# Side-chain swaps in a minibinder for a cyanobacterial GAF domain protein

The target, a GAF domain-containing protein from Cyanophyceae, possibly just one domain of it: MLEQVCEETEWEYGEVWLPKTDTILELDPAWYISSQVRTNRQVAWAQFRYCSENFILHLGEGLPGRVWETQTSEWIADVSTQPESYFLRNQIAKAFGAKAGFGMLVSERNVQAIFVFFMSKIQKRDMELIATTTTILKDFR

The starting 67-residue minibinder: QRLRKLSPEELEELEEEAEAAFERFARAVLSSGSSASAFFRRGGGSVEEALERAREQTREYLEQYAD

Structure prediction before any mutation:
Amino acid sequence: MLEQVCEETEWEYGEVWLPKTDTILELDPAWYISSQVRTNRQVAWAQFRYCSENFILHLGEGLPGRVWETQTSEWIADVSTQPESYFLRNQIAKAFGAKAGFGMLVSERNVQAIFVFFMSKIQKRDMELIATTTTILKDFR
Amino acid sequence: QRLRKLSPEELEELEEEAEAAFERFARAVLSSGSSASAFFRRGGGSVEEALERAREQTREYLEQYAD
């Protein structure tokens, strides 16, 4: 799913957060970097991922935590300019070039997963890109 | 996924760029007191040990591009 999204859309990096308790999200080992970006961007995404592995999020905390709490997708045009209280990883976004971000929840058989994607350019909410991403994530069989 | 293989020179340049980026990140985070500074205290080690672990992580990631 992450691979298909990143290879068929403009998303450059994808990750998954899973509820581990009623209030804690943990970063799942699954992640993907698009093969369509230059290698130096791929390395920067790997650095972003490495730093991200140190974060645990709570319900309502950060982009993934708010998607979980509201059960509603969220688009941020540039995560690197958000205050830490809104995007906990703002400093690693600044350092490694994460800009536009999008989070959405997928539920299947009482299992919830929060998918999060980033790209390296600032971009306002893109309804066509959201629709394509949603179709890929919810039409996997 | 198709991966392009890189020369030793290309790998070295990428490793140097990655190290420089991580050092800038460390400087910014430690000077500002960001909660991301916890990254450098993981495992109870020093900042220099955290930088070395980051170099090793980059090296391991780059192995997929090596011959």
């Amino acid at each position: 799913m992450l691979e298909q999204v990143c290879e068929e859309t403009e998303w450059e990096y994808g990750e998954v957060w899973l509820p581990k308790t009623d209030t804690i999200l943990e970063l799942d080992p699954a992640w993907y970097i698009s093969s369509q970006v230059r290698t130096n961007r791929q390395v920067a995404w790997a650095q972003f991922r490495y730093c991200s592995e140190n974060f645990i999020l709570h319900l309502g905390e950060g982009l993934p935590g708010r998607v979980w709490e509201t059960q509603t997708s969220e688009w941020i045009a540039d995560v690197s300019t958000q205050p830490e209280s809104y995007f906990l990883r703002n400093q690693i976004a600044k350092a490694f070039g994460a800009k536009a971000g999008f989070g959405m929840l997928v539920s299947e058989r009482n299992v919830q997963a929060i998918f999060v994607f980033f790209m390296s350019k600032i971009q306002k909410r893109d309804m066509e890109l959201i629709a394509t991403t949603t179709t890929i994530l919810k039409d996997f069989r | 996924q198709r991966l392009r293989k890189l020369s030793p020179e290309e790998l070295e340049e990428l490793e140097e760029e990655a190290e420089a980026a991580f050092e800038r990140f460390a400087r910014a985070v430690l000077s500002s007191g960001s909660s991301a500074s916890a990254f450098f205290r993981r495992g109870g080690g020093s900042v220099e040990e955290a930088l070395e672990r980051a170099r090793e992580q980059t090296r391991e990631y780059l192995e997929q591009y090596a011959d």

The target's site has a largely nonpolar stretch (Val43, Ala46, Tyr50, Cys51, Leu88, Ile92, Phe96) alongside polar and acidic residues (Glu53, Asn54, Glu61, Glu84). The binder meets it with three helices and a connecting loop. All structures and binding changes here are computed predictions, unconfirmed by experiment.

Each candidate is built from, and compared with, the template, meaning the best design so far. Swaps are always in the binder.

## Phe22Ser/Val29Ser/Tyr61Gln

Problem: What happens when these contact residues become more polar?

Solution: The swaps are predicted to impair binding severely. In the template, Phe22 touches target Cys51 and Phe96, Val29 meets target Gln91, and Tyr61 covers target Trp31, Ile33, Val43 and Ala46. The candidate cannot be placed reliably, plausibly because so much nonpolar surface disappears.

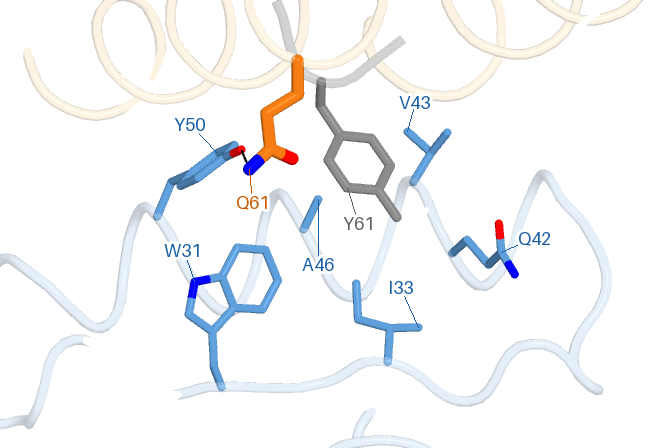
Tyr61Gln, with the old side chain gray, the new orange, and target residues including Trp31, Ile33 and Val43 blue. Only one of the repeated predictions is pictured each time, with dashes for its possible hydrogen bonds; the discussion ignores those that don't recur across predictions.

## Ala18Ile/Tyr65Trp

Problem: How does the site respond to larger side chains here?

Solution: A large impairment of binding is predicted. Ile18 keeps the backbone hydrogen bond to target Gln47 and adds packing on target Val43, while Trp65 loses tyrosine's hydrogen bond to target Gln42. Other contacts rearrange, suggesting that the bulk disturbs the fit.

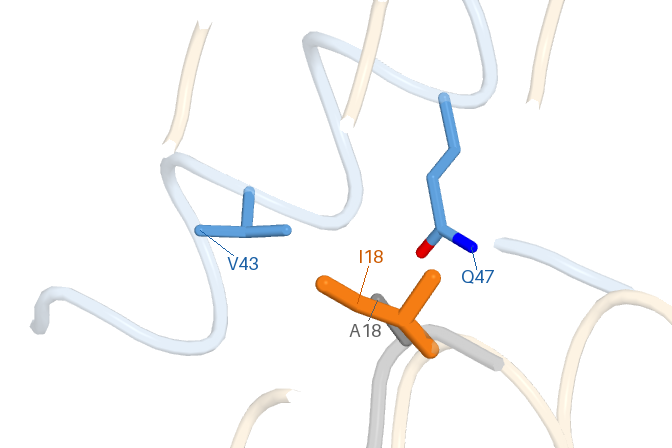
Ala18Ile beside target Val43 and Gln47.

## Phe22Ile/Phe25Val/Tyr61Ile

Problem: What if branched side chains replace these rings?

Solution: This is predicted to impair binding. Ile22 only grazes the target, and Val25 retains target Ile92 and Phe96 but releases Cys51, Gln91 and Ala95. Ile61 loses target Trp31 and Ile33, and the binder shifts. Together, the smaller groups probably cover too little surface.

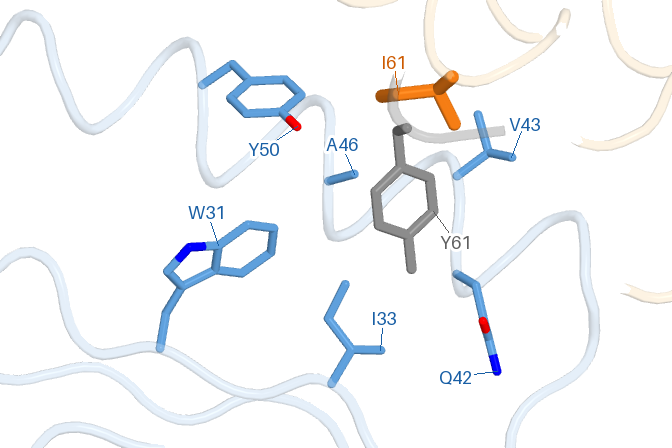
Tyr61Ile near target Val43, Ala46 and Tyr50.

## Leu6Ala/Leu14Phe/Tyr61Ser

Problem: What follows from adding one ring and removing another?

Solution: Binding is predicted to be greatly impaired. Phe14 meets the same target Thr39 and Asn40 as leucine, and Ala6 loses a marginal contact. Ser61 exchanges tyrosine's broad patch for target Tyr50 alone as the binder moves, a plausible source of the damage.

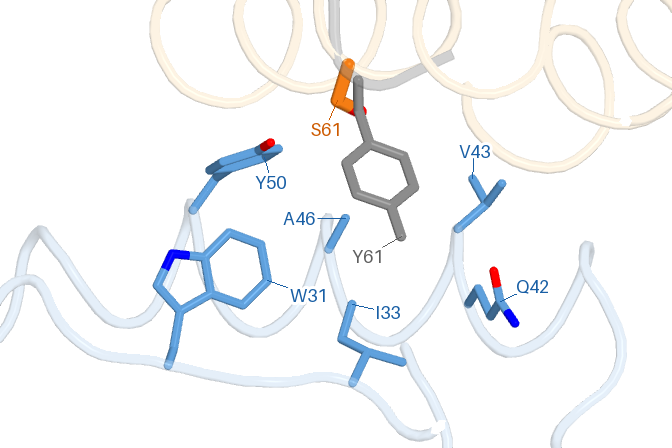
Tyr61Ser with target Trp31, Val43 and Tyr50.

## Gln1Val/Arg42Thr/Arg53Leu

Problem: How much do the first residue and these arginines matter?

Solution: Predicted binding is essentially unchanged. Val1 leaves target Tyr32, and Leu53 has no lasting partner. Thr42 trades a hydrogen bond to target Asn54 for packing on target Ile56. The binder shifts, perhaps balancing gains against losses, and the starting design remains the template.

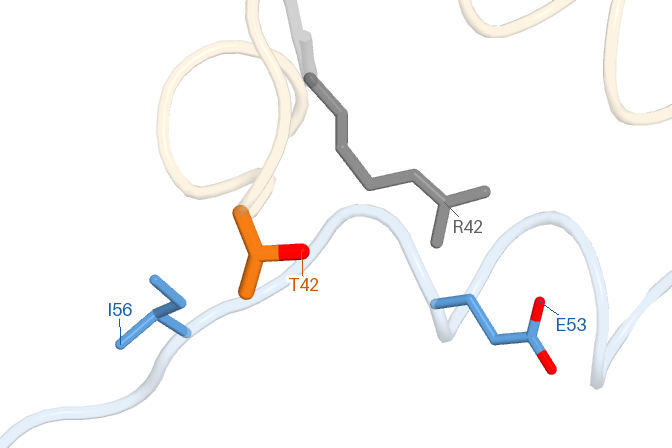
Arg42Thr near target Glu53 and Ile56, with the old binder overlaid on the new pose.

## Leu14Pro/Ala21Pro/Gln57Arg

Problem: What do prolines in helix 1 and an arginine in helix 3 bring?

Solution: They are predicted to impair binding sharply. In the template, Leu14 rests on target Thr39 and Asn40, and Gln57 on target Tyr50; now no dependable bound arrangement emerges. Proline cannot donate a backbone hydrogen bond, so a disrupted helix is a likely cause.

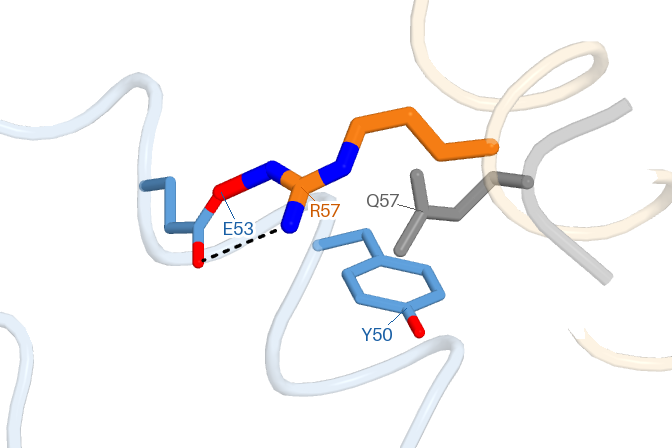
Gln57Arg with target Tyr50 and Glu53.

## Gln1Met/Ser35Leu/Gln57Lys

Problem: What if two polar residues turn nonpolar and another gains a charge?

Solution: The combination is predicted to improve binding and becomes the template. Lys57 stays against target Tyr50 and adds a salt bridge to target Glu53. Met1 contacts target Ser35 instead of target Tyr32. Binder Leu35 gives up serine's hydrogen bonds to target Glu84. The charge pair and added packing elsewhere may outweigh that loss, though no swap is tested alone.

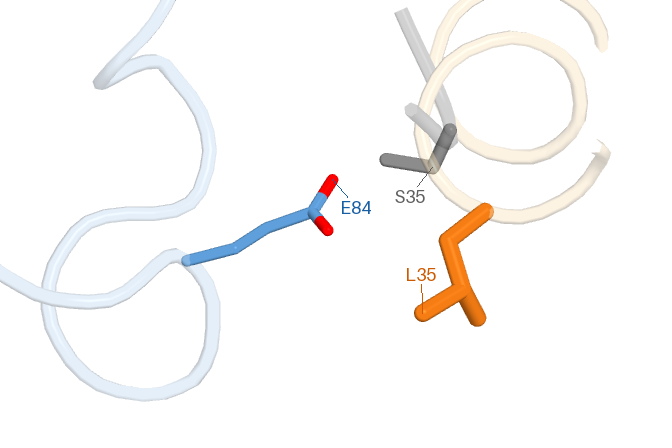
Ser35Leu beside target Glu84.

## Leu14Glu/Phe22Val/Ala50Val

Problem: How do an acid and two valines fare?

Solution: Modelled binding is strongly impaired. Glu14 keeps target Asn40 but loses Thr39 and Val43, whose methyl groups probably suit leucine better than a carboxylate. Val22 loses target Cys51, and Val50, despite being larger, only brushes target Asn54.

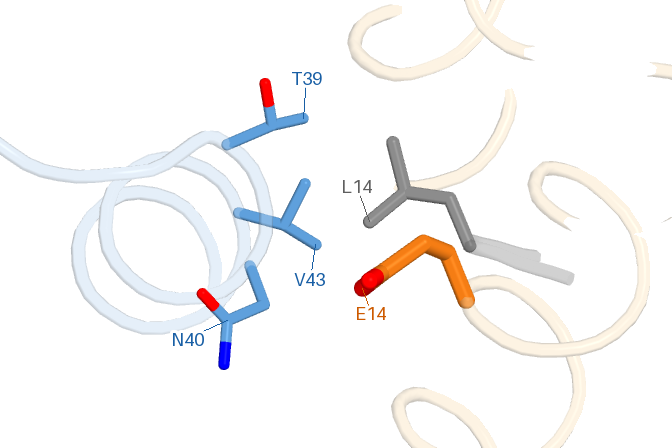
Leu14Glu near target Thr39, Asn40 and Val43.

## Arg4Lys/Ala21Ser/Gly43Asp

Problem: What comes of two loop swaps and a hydroxyl on helix 1?

Solution: The prediction leaves binding about level, so the template stays. Ser21 sits against target Phe96 as alanine does, Lys4 still skims target Thr39, and position 43 remains unengaged.

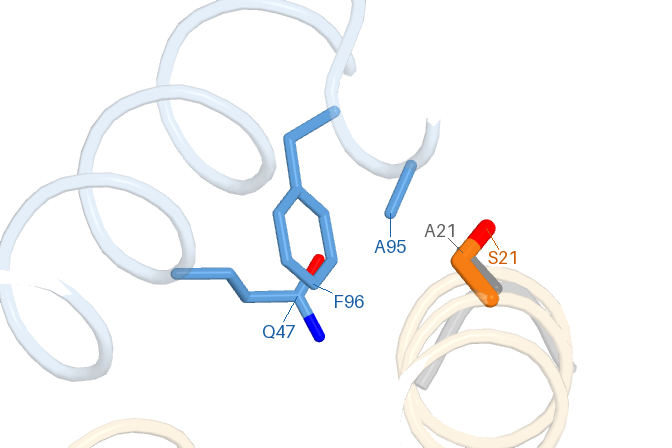
Ala21Ser with target Gln47, Ala95 and Phe96.

## Phe40Leu/Arg42Ile/Ala54Gly

Problem: What if the loop turns more hydrophobic while two helix residues shrink?

Solution: These swaps are expected to impair binding. Ile42 gains packing along target Asn54, Phe55 and Ile56, and position 40 stays marginal, but binder Gly54 nearly loses target Tyr50. Glycine removes a methyl group and may also loosen helix 3.

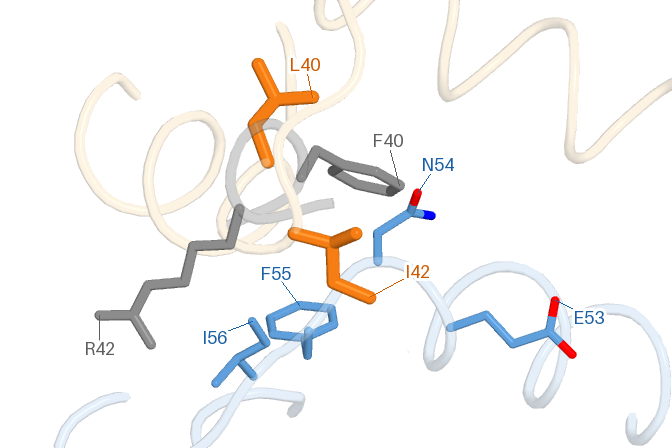
Arg42Ile and Phe40Leu near target Asn54, Phe55 and Ile56, with the old binder overlaid on the new pose.

## Glu23Leu/Ala38Leu/Ala54Val

Problem: What does extra hydrophobic bulk on each helix do?

Solution: It is predicted to improve binding, and all three swaps carry forward. Leu38 reaches target Glu84 and Leu88, where alanine has no stable contact. Val54 keeps target Tyr50 and adds Cys51, while Leu23 stays off the interface. Positions 38 and 54 plausibly fill spare room, and Arg41 also gains a hydrogen bond to the backbone of target Ile56.

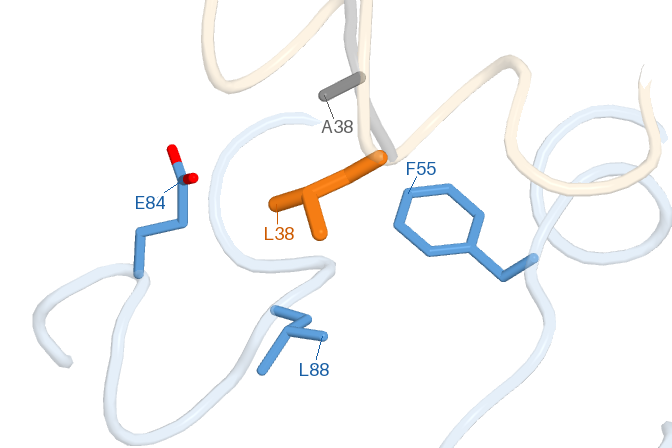
Ala38Leu with target Phe55, Glu84 and Leu88.

## Arg41His/Arg42Tyr/Tyr65Trp

Problem: How do these rings compare with the residues they replace?

Solution: The computation points to impaired binding. His41 loses arginine's contacts with target Ile56 and His58 and its salt bridge to target Glu61. Tyr42 and Trp65 pack more widely but drop hydrogen bonds to target Glu53 and Gln42, respectively. Extra packing apparently cannot replace these polar interactions.

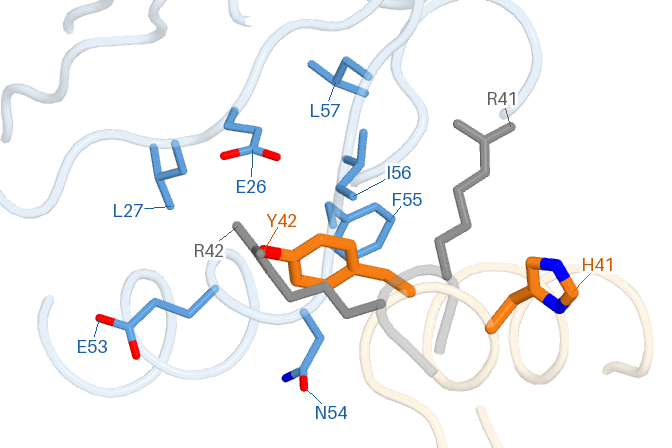
Arg42Tyr and Arg41His near target Glu53, Asn54 and Ile56.

## Ala21Phe/Arg42Glu/Tyr61Phe

Problem: What results from two phenylalanines and a reversed charge?

Solution: This set is predicted to impair binding. Phe21 loses alanine's contact with target Phe96. Glu42 holds only target Ile56, losing the hydrogen bond to the backbone of target Glu53, and nearby acids may repel it. Phe61 adds target Trp31 and Ile33 without rescuing the candidate.

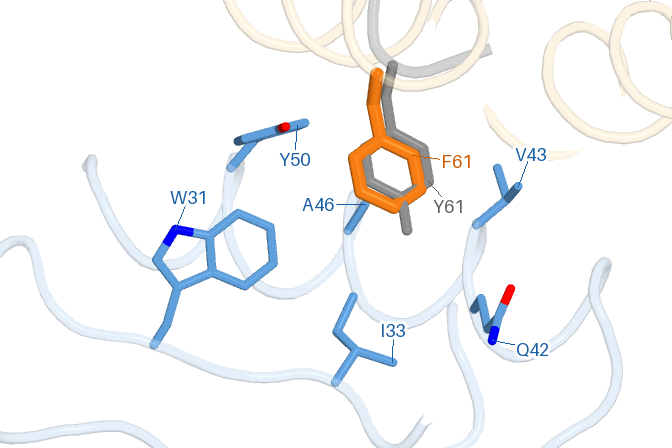
Tyr61Phe with target Trp31, Ile33 and Val43.

## Leu3Phe/Arg4Pro

Problem: Do swaps near the binder's amino terminus register?

Solution: They are predicted to improve binding, giving a new template. As before, position 3 has no regular partner and position 4 only grazes target Thr39. Arg41 gains packing on target His58, but the swapped residues' contacts do not explain the result.

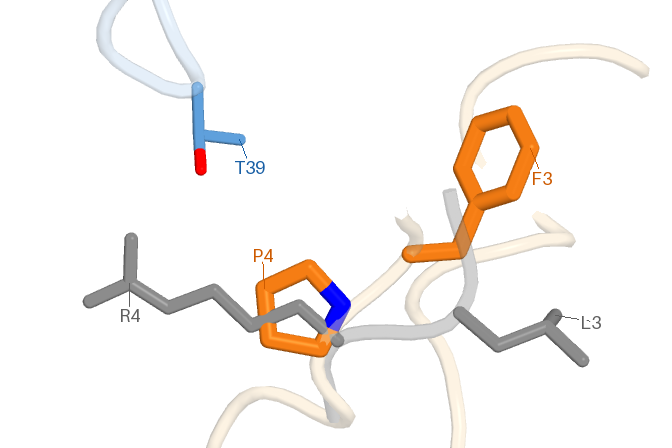
Arg4Pro and Leu3Phe with target Thr39.

## Leu6Ile/Arg42Lys/Val54Thr

Problem: What happens with replacements of similar size?

Solution: Predicted binding is impaired. Lys42 exchanges a hydrogen bond to the backbone of target Glu53 for one to target Asn54, and Ile6 loses a faint contact. Binder Thr54 preserves valine's packing and adds a hydrogen bond to target Asn54. Burying its hydroxyl may be costly, but the contacts give no clear answer.

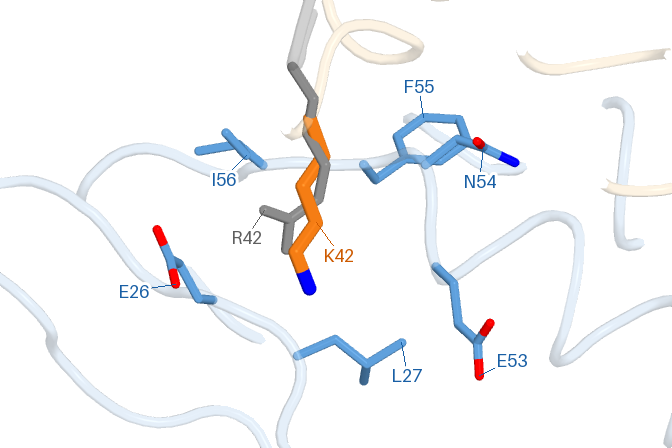
Arg42Lys near target Glu26, Glu53 and Asn54.

## Phe22Tyr/Phe40Thr/Tyr61Leu

Problem: What if one ring gains a hydroxyl and two others go?

Solution: The swaps are predicted to improve binding and are kept. Tyr22 and Thr40 touch the target only lightly, while Leu61 retains target Val43 but releases Ala46 and Tyr50. Ala28 newly meets target Gln91, and Arg41 loses target His58. These contacts leave the gain unexplained, though position 61 evidently needs no ring in this setting.

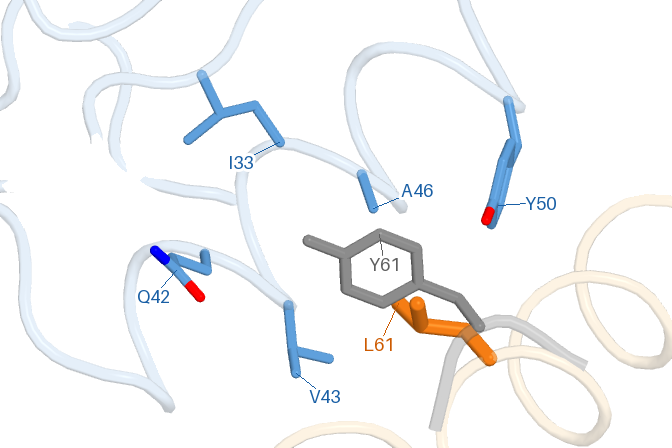
Tyr61Leu near target Val43, Ala46 and Tyr50.

## What this target wants

The best design overall, predicted to bind far better than the start: MRFPKLSPEELEELEEEAEAAYLRFARAVLSSGSLASLFTRRGGGSVEEALERVREKTRELLEQYAD

It carries Gln1Met/Leu3Phe/Arg4Pro/Phe22Tyr/Glu23Leu/Ser35Leu/Ala38Leu/Phe40Thr/Ala54Val/Gln57Lys/Tyr61Leu.

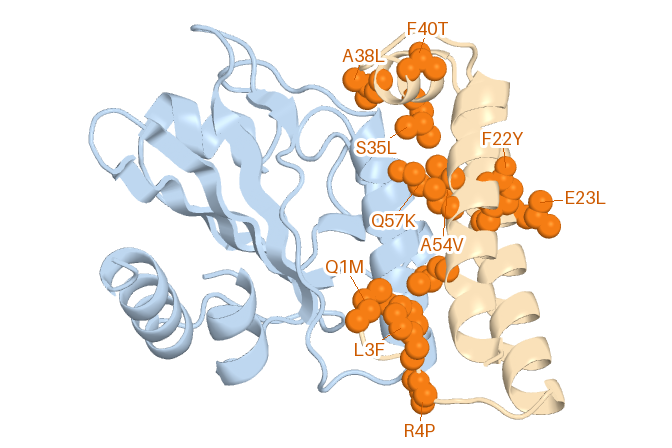
The final complex, with the target pale blue, the binder pale orange, and side chains that differ from the start as orange spheres.

The predictions favor fitted hydrophobic side chains on all three helices: Leu14 and Leu61 against target Val43, Phe25 against target Ile92 and Phe96, Leu38 against target Leu88, and Val54 against target Tyr50 and Cys51. Binder positions 18 and 21 seem best kept small.

They also favor long, positive side chains facing the target's acids. In the final model, Lys57 pairs with target Glu53, Arg41 with target Glu61, and Arg42 with target Glu26.

Candidates fare worse with prolines in helix 1, glutamate at 14 or 42, valine at 25, glycine or threonine at 54, serine or glutamine at 61, or tryptophan at 65. Because the swaps come in groups, each of these preferences remains an inference.